Side-chain changes in a minibinder against a DUF3298 domain-containing protein

The target is a DUF3298 domain-containing protein from Bacillota, possibly a single domain of it. The site spans helices, strands and loops, and mixes hydrophobic side chains with several acidic ones. All structures and outcomes described here come from computation, and none has been measured.

Target sequence: MNLKKAAISTVLIASIALSGCTMGSSNDNKQETDVKKQENSQVEMKETEKLNYSINKETFKDESRNITIYYPQIKEYSGELVMDNINQSLRKIVDTYGKDKTYTDVSIDYEITKSSNDILSVLFKGKGKLTDIGEVNIMQSVNLDVHSSNEINYENFVKDDEAVRKILDKKAKEQGLKDGVEAEGIRVYFKDSDVVFYYMPLDDSAKEFIEVSVPYEEIKEYVNKDFGEKPAS

Starting minibinder, 81 residues: GLSDEEKAIAMYNVARDSEYPDLSVMVFLYKQLMRLGREAGIEIDEEYIKSLKLYIRKGDFENFKALIMEVLAEMIEKLSQ

Folding the sequences together gives this model.
């Protein structure tokens, strides 16, 4: 409610004079005063933060067990130890489903659901086969405080489990889930200004994960606010 | 088709051999255990069910693994009679 709109005024991107490398001209202006790329119609008025890292897609394959796992890694982050920790967290998907010999026929891809200089949220989805017992639907997120490399999960994000579960029950019913949330293991990922909760129902006939999206403003008093936040002052 | 005993053994082996904890495996194994108990007519102690659910809620794979293997071992013994 007390949010200042000053952040919106950063609509102008500093790199407007983009090319010191003008056509055939001298070095004084063949330059990268690529400021002119600042007229880029791609620059949005609401200004997307310039990321202080880049994201690369990596692949793990084990042909003998028919395994393919795509996963992200970050590069170009000035905090090298923090970057290594983030990348280790992002690689855990490979350990869990690629290197665990109880799995075969694994196919996993990912979506970057949120990327900023404060929070990185990645959602992995796919399938795998557990030896002699069947196919498992896989849905697993990795959420990282980019400043600290700390992982953010339901257990350290949600302060008031009962209050959040009541909100989730209401939201689930609004999207047609008549019995609300029927789960013990609830996980989260972040998307835009929403917190998305997901779970597999414990009913043994259920085969699909359920997602319940909640605007952050509706649950902010029941969750930990310390992740990814910059000091106001 | 696997028999009930063969299913229980397969689940035991997956739980034993899994090296990397994840929610998908815990929930899948729990659901298969409940299904197997119902289909085989074997009652699972309510305290075990309660504890397995708690371990799923907490993401406690180590304790989940230990307990589900114990429950499955008891079921295998009953099914082999």
């Amino acid at each position: 409610m007390n949010l200042k709109k000053a952040a919106i005024s950063t609509v102008l991107i500093a790199s407007i004079a983009l090319s010191g490398c003008t056509m055939g001209s001298s070095n004084d202006n063949k330059q990268e005063t690529d400021v002119k790329k600042q007229e880029n119609s791609q620059v949005e008025m609401k200004e997307t933060e310039k990321l202080n890292y880049s994201i690369n897609k990596e692949t793990f394959k084990d042909e003998s067990r028919n395994i393919t796992i795509y996963y992200p890694q970050i590069k170009e982050y000035s905090g090298e130890l923090v970057m290594d920790n983030i990348n280790q967290s992002l690689r855990k998907i490979v350990d869990t489903y690629g290197k665990d010999k109880t799995y075969t026929d694994v196919s996993i891809d990912y979506e970057i659901t949120k990327s900023s200089n404060d929070i990185l949220s990645v959602l992995f989805k796919g399938k795998g086969k557990l030896t002699d017992i069947g196919e498992v639907n896989i849905m697993q997120s990795v959420n990282l405080d980019v400043h600290s490399s700390n992982e953010i999960n339901y257990e350290n994000f949600v302060k008031d489990d009962e209050a959040v579960r009541k909100i989730l029950d209401k939201k689930a019913k609004e999207q047609g889930l008549k019995d609300g949330v029927e789960a013990e293991g609830i996980r989260v990922y972040f998307k835009d200004s929403d917190v998305v909760f997901y779970y597999m129902p414990l009913d043994d006939s259920a085969k699909e994960f359920i997602e319940v999206s909640v605007p952050y403003e509706e649950i902010k008093e029941y969750v930990n606010k310390d992740f990814g936040e910059k000091p106001a002052s | 088709g696997l028999s009930d005993e063969e299913k229980a053994i397969a689940m035991y082996n997956v739980a034993r051999d899994s090296e990397y904890p994840d929610l998908s495996v815990m929930v899948f194994l729990y659901k298969q255990l409940m299904r197997l108990g119902r289909e085989a007519g074997i009652e699972i102690d309510e305290e075990y069910i309660k504890s397995l659910k708690l371990y799923i809620r907490k993401g406690d794979f180590e304790n989940f693994k230990a307990l589900i293997m114990e429950v499955l071992a008891e079921m295998i013994e009953k099914l082999s009679q």

Each variant is built on the current lead, initially the starting design, and compared with it. Changes are carried forward only where stated.

After V25L, the predicted affinity for the target is about the same. In binder helix 2, valine rests against target Tyr103, whereas leucine meets target Leu130. Exchanging one hydrophobic contact for another appears to bring little.

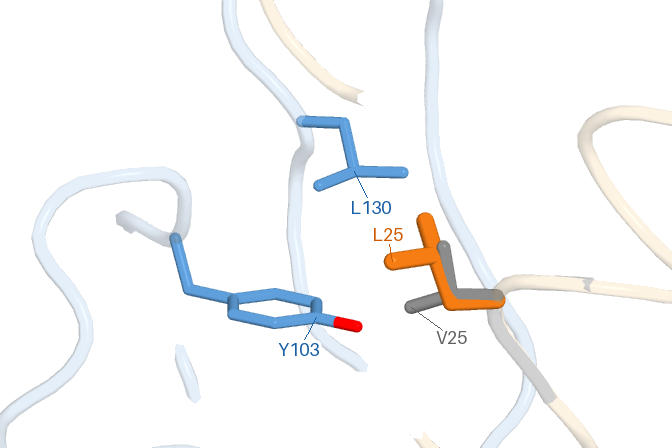
V25L near target Tyr103 and Leu130, with the old binder laid onto the new pose; the old side chain is gray, the new one orange and target residues blue. Only one of the repeated predictions is pictured each time, with dashes for its possible hydrogen bonds; the text goes by what most predictions agree on, which may be fewer bonds.

When K31Q is introduced, predicted binding improves, and this variant becomes the current lead. Glutamine in helix 2 keeps lysine's hydrogen bonds to the target backbone at Pro201, Asp203 and Ala206, but gives up contact with target Leu202. The backbone of binder Arg35 gains a hydrogen bond to target Asp204, which may contribute.

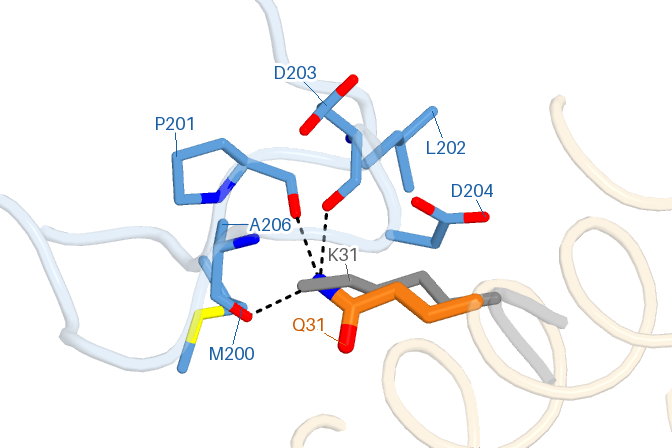
K31Q beside target Pro201, Leu202, Asp203, Asp204 and Ala206.

For Y20S, the predicted outcome is essentially no change in affinity. Tyrosine in this binder loop touches target Asp95, Thr96 and Asp100, while serine reaches only Thr96. Binder Ser18 also loses its hydrogen bond to target Asp100, so these contacts seem dispensable.

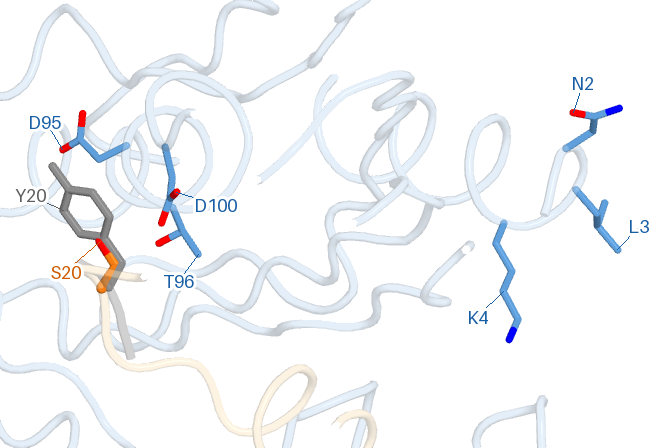
Y20S with target Asp95, Thr96 and Asp100.

After V25K, the computed affinity is higher, and the change is kept. Like valine in the current lead, lysine touches target Leu130, but it also lies against target Tyr103, forms a salt bridge with Asp100 and hydrogen-bonds to Thr102. Since leucine brings no gain here, the charged tip is the likely source of the benefit.

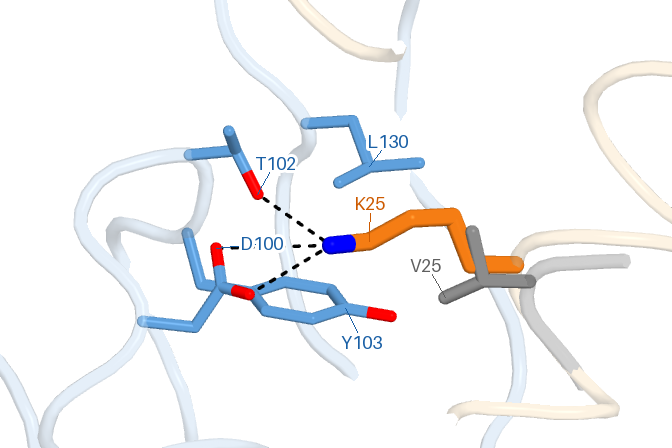
V25K among target Asp100, Thr102, Tyr103 and Leu130.

When D60M is introduced into the current lead, modelled binding is essentially unchanged. Neither aspartate nor methionine at this binder loop position makes lasting contact with the target, which probably explains why removing the charge matters little.

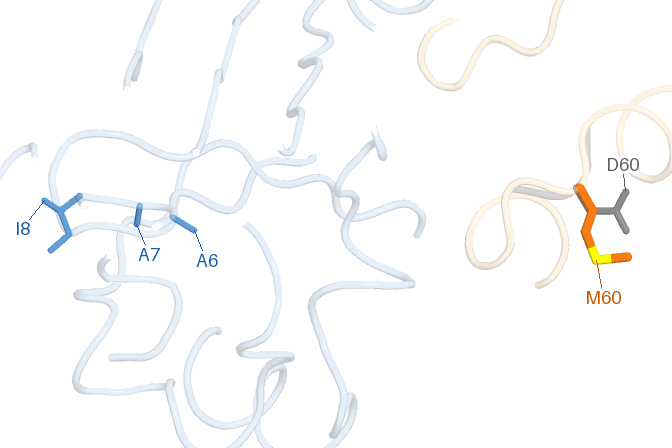
D60M, shown with target Ala6, Ala7 and Ile8.

For L67W, the prediction is no appreciable change in affinity. This position in binder helix 4 has no stable partner on the target, and the larger tryptophan finds none either.

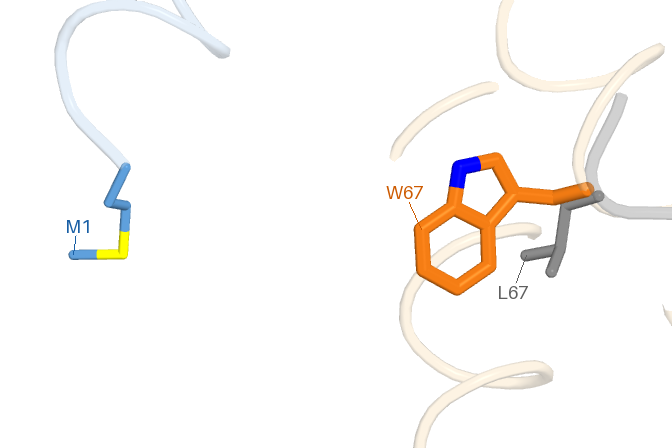
L67W, shown with target Met1.

After K7Y+S24N, the predicted affinity is higher, and both changes enter the current lead. In helix 1, lysine only grazes target Ile133, whereas tyrosine lies against it and hydrogen-bonds to its backbone. In helix 2, serine's glancing contacts give way to hydrogen bonds from asparagine to target Tyr97, Arg187 and the Met139 backbone. An amide can both donate and accept hydrogen bonds, which plausibly suits these partners. A few contacts elsewhere are lost, including that of binder Lys53 with target Glu184. Neither change is tested alone, so the credit belongs to the pair.

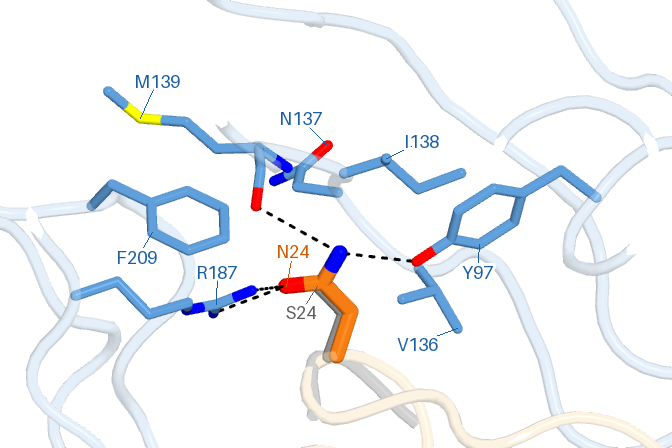
S24N with target Tyr97, Met139, Arg187 and their neighbours.

When Q31K restores the original lysine, predicted binding stays about the same. Lysine hydrogen-bonds to the target backbone at Pro201 and Ala206, losing the bond to Asp203 but regaining contact with Leu202. Glutamine stays, although its earlier advantage seems to depend on the rest of the binder.

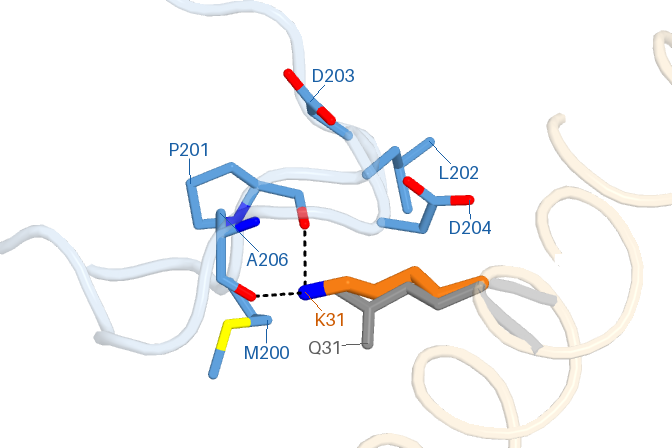
Q31K beside target Pro201, Leu202, Asp203, Asp204 and Ala206.

For F28Y, the computed outcome is roughly unchanged affinity. The helix 2 ring still sits against target Leu130, Ile133, Gly134 and Val136, and tyrosine adds contact with Glu135 and a hydrogen bond to the Ile133 backbone. That bond may only repay the cost of stripping water from the hydroxyl.

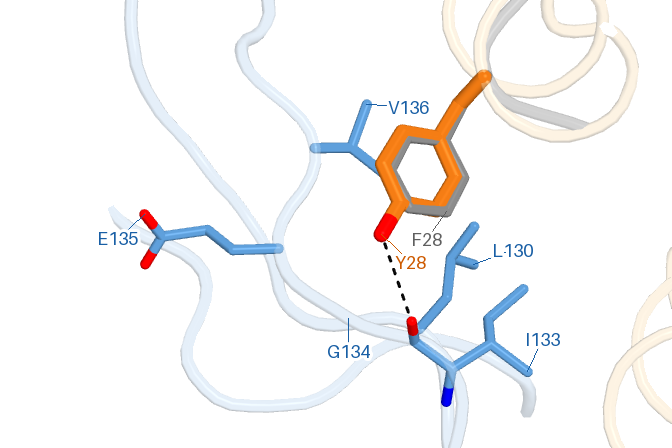
F28Y against target Leu130, Ile133, Gly134, Glu135 and Val136.

After V14F+R38K, the expected affinity is lower. Phenylalanine in helix 1 meets the same target residues as valine, namely Thr102, Leu130 and Ile133, and lysine in helix 2 keeps arginine's salt bridge to target Asp204. However, binder Leu2 and Met11 lose their contacts with target Asp132 and Ile133, respectively. The bulky ring may displace helix 1, although the pairing leaves the cause uncertain.

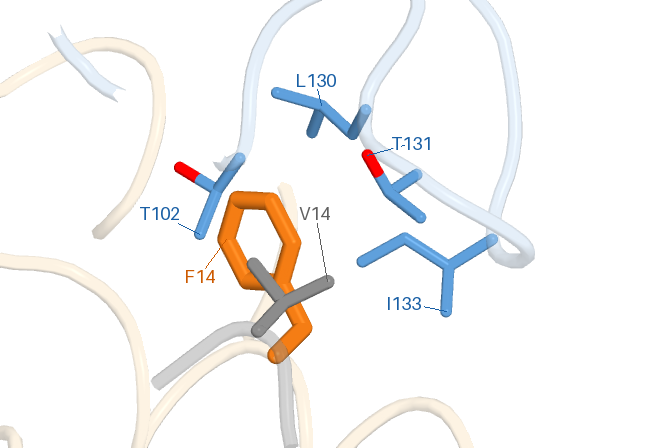
V14F near target Thr102, Leu130, Thr131 and Ile133.

When D22W+R35N is introduced, predicted binding is weakened. Aspartate in the binder loop touches target Thr96 and hydrogen-bonds to Tyr97 and Tyr103, while tryptophan holds no persistent contact. Binder Asn24 also loses its bond to the target Met139 backbone. Position 35 in helix 2 keeps its backbone hydrogen bond to target Asp204, making the loss of aspartate the likelier cause.

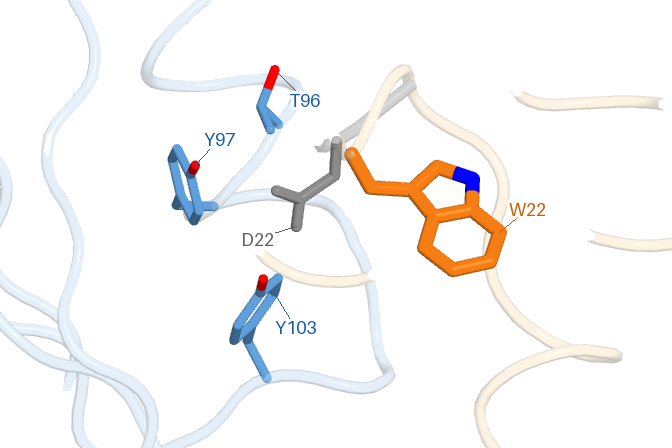
D22W with target Thr96, Tyr97 and Tyr103.

For Y30F, affinity is predicted to stay about level. Either ring in helix 2 rests on target Leu202, suggesting that the hydroxyl contributes little.

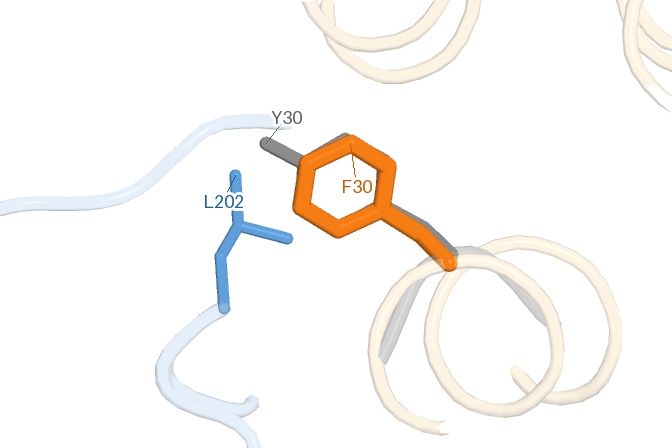
Y30F beside target Leu202.

After V14W+I56K, the modelled affinity is much lower. Tryptophan keeps valine's partners and adds hydrogen bonds to target Thr102. In helix 3, lysine retains isoleucine's contact with target Glu184, bonds to its backbone and reaches target Leu202. Against these additions, binder Leu2, Tyr20 and Asn24 lose contacts with target Asp132, Lys99 and Met139, respectively. Crowding at position 14 is again plausible, but the contacts do not fully explain so large a loss, and I56K may share in it.

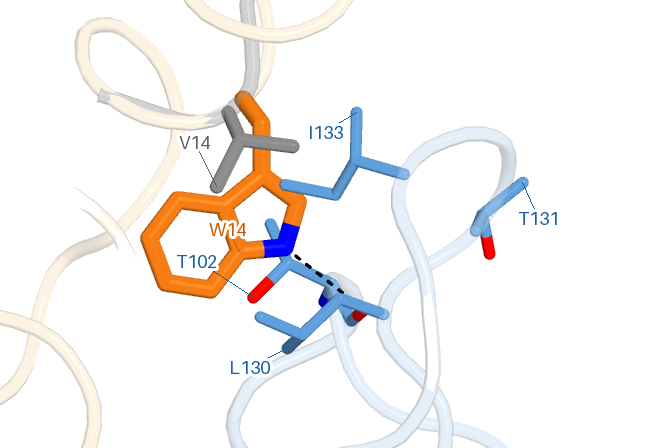
V14W near target Thr102, Leu130, Thr131 and Ile133, with the old binder laid onto the new pose.

When D22P+R35A is introduced, computed binding is weakened. Proline still touches target Thr96 and Tyr97 but cannot reproduce aspartate's hydrogen bonds to the tyrosines, and nearby binder Glu19 loses its backbone bond to target Asp100. Alanine preserves the contacts of position 35 with target Asp204. This again points to binder Asp22, although both variants that remove it also remove the charge of Arg35.

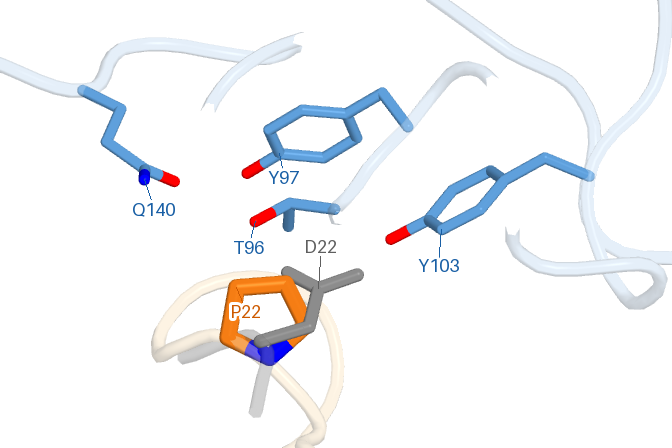
D22P with target Thr96, Tyr97, Tyr103 and Gln140.

For Y30L+R38K, the predicted outcome is little change in affinity. Leucine only brushes target Leu202, where tyrosine makes fuller contact, and lysine maintains the salt bridge to target Asp204. Tolerance of R38K here suggests that V14F is the costlier member of the earlier pair.

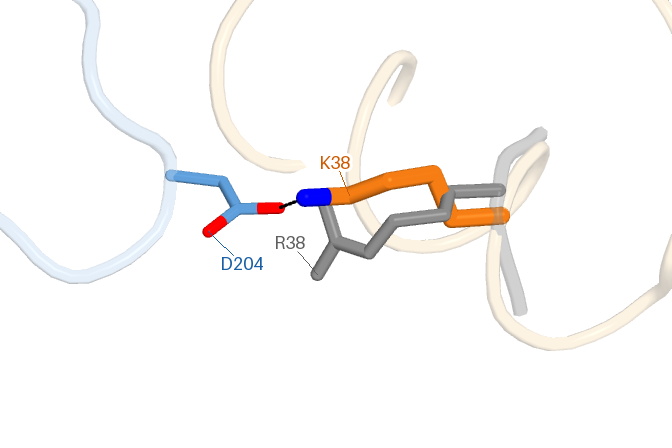
R38K beside target Asp204.

The best design overall carries K7Y+S24N+V25K+K31Q. It is predicted to bind far better than the starting design, and its interface is modelled with confidence.

Final sequence: GLSDEEYAIAMYNVARDSEYPDLNKMVFLYQQLMRLGREAGIEIDEEYIKSLKLYIRKGDFENFKALIMEVLAEMIEKLSQ

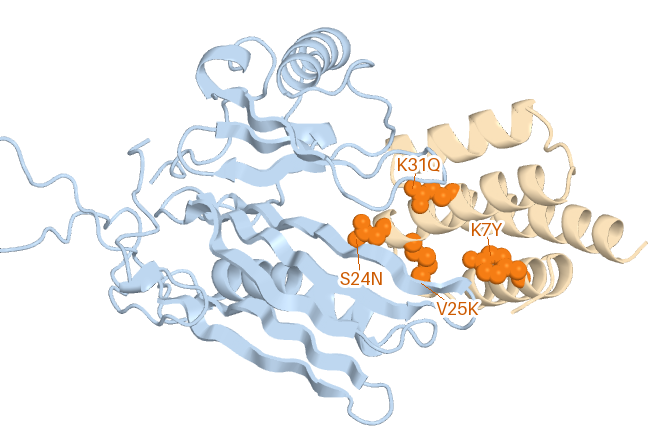
The final complex, with the target pale blue, the binder pale orange and the side chains changed by K7Y+S24N+V25K+K31Q as orange spheres.

The predictions favor an interface carried by binder helix 2, the loop before it and helix 1. Its polar positions appear to need a small hydrogen-bond acceptor, Asp22, for target Tyr97 and Tyr103, and a long positive side chain, Lys25, for target Asp100. Binder Tyr7 and Asn24 are favored together. Glutamine or, in the final background, lysine at binder position 31 supplies hydrogen bonds to the target backbone, while arginine or lysine at position 38 pairs with target Asp204.

Over target Leu130 and Ile133, the models favor a compact valine at binder position 14 and accept phenylalanine or tyrosine at 28. Large aromatics at 14 and replacement of Asp22 are best avoided, though both cautions rest on paired changes. The substitutions tried at binder positions 20, 30, 60 and 67 offer no predicted gain, and an added hydrogen bond does not by itself ensure one.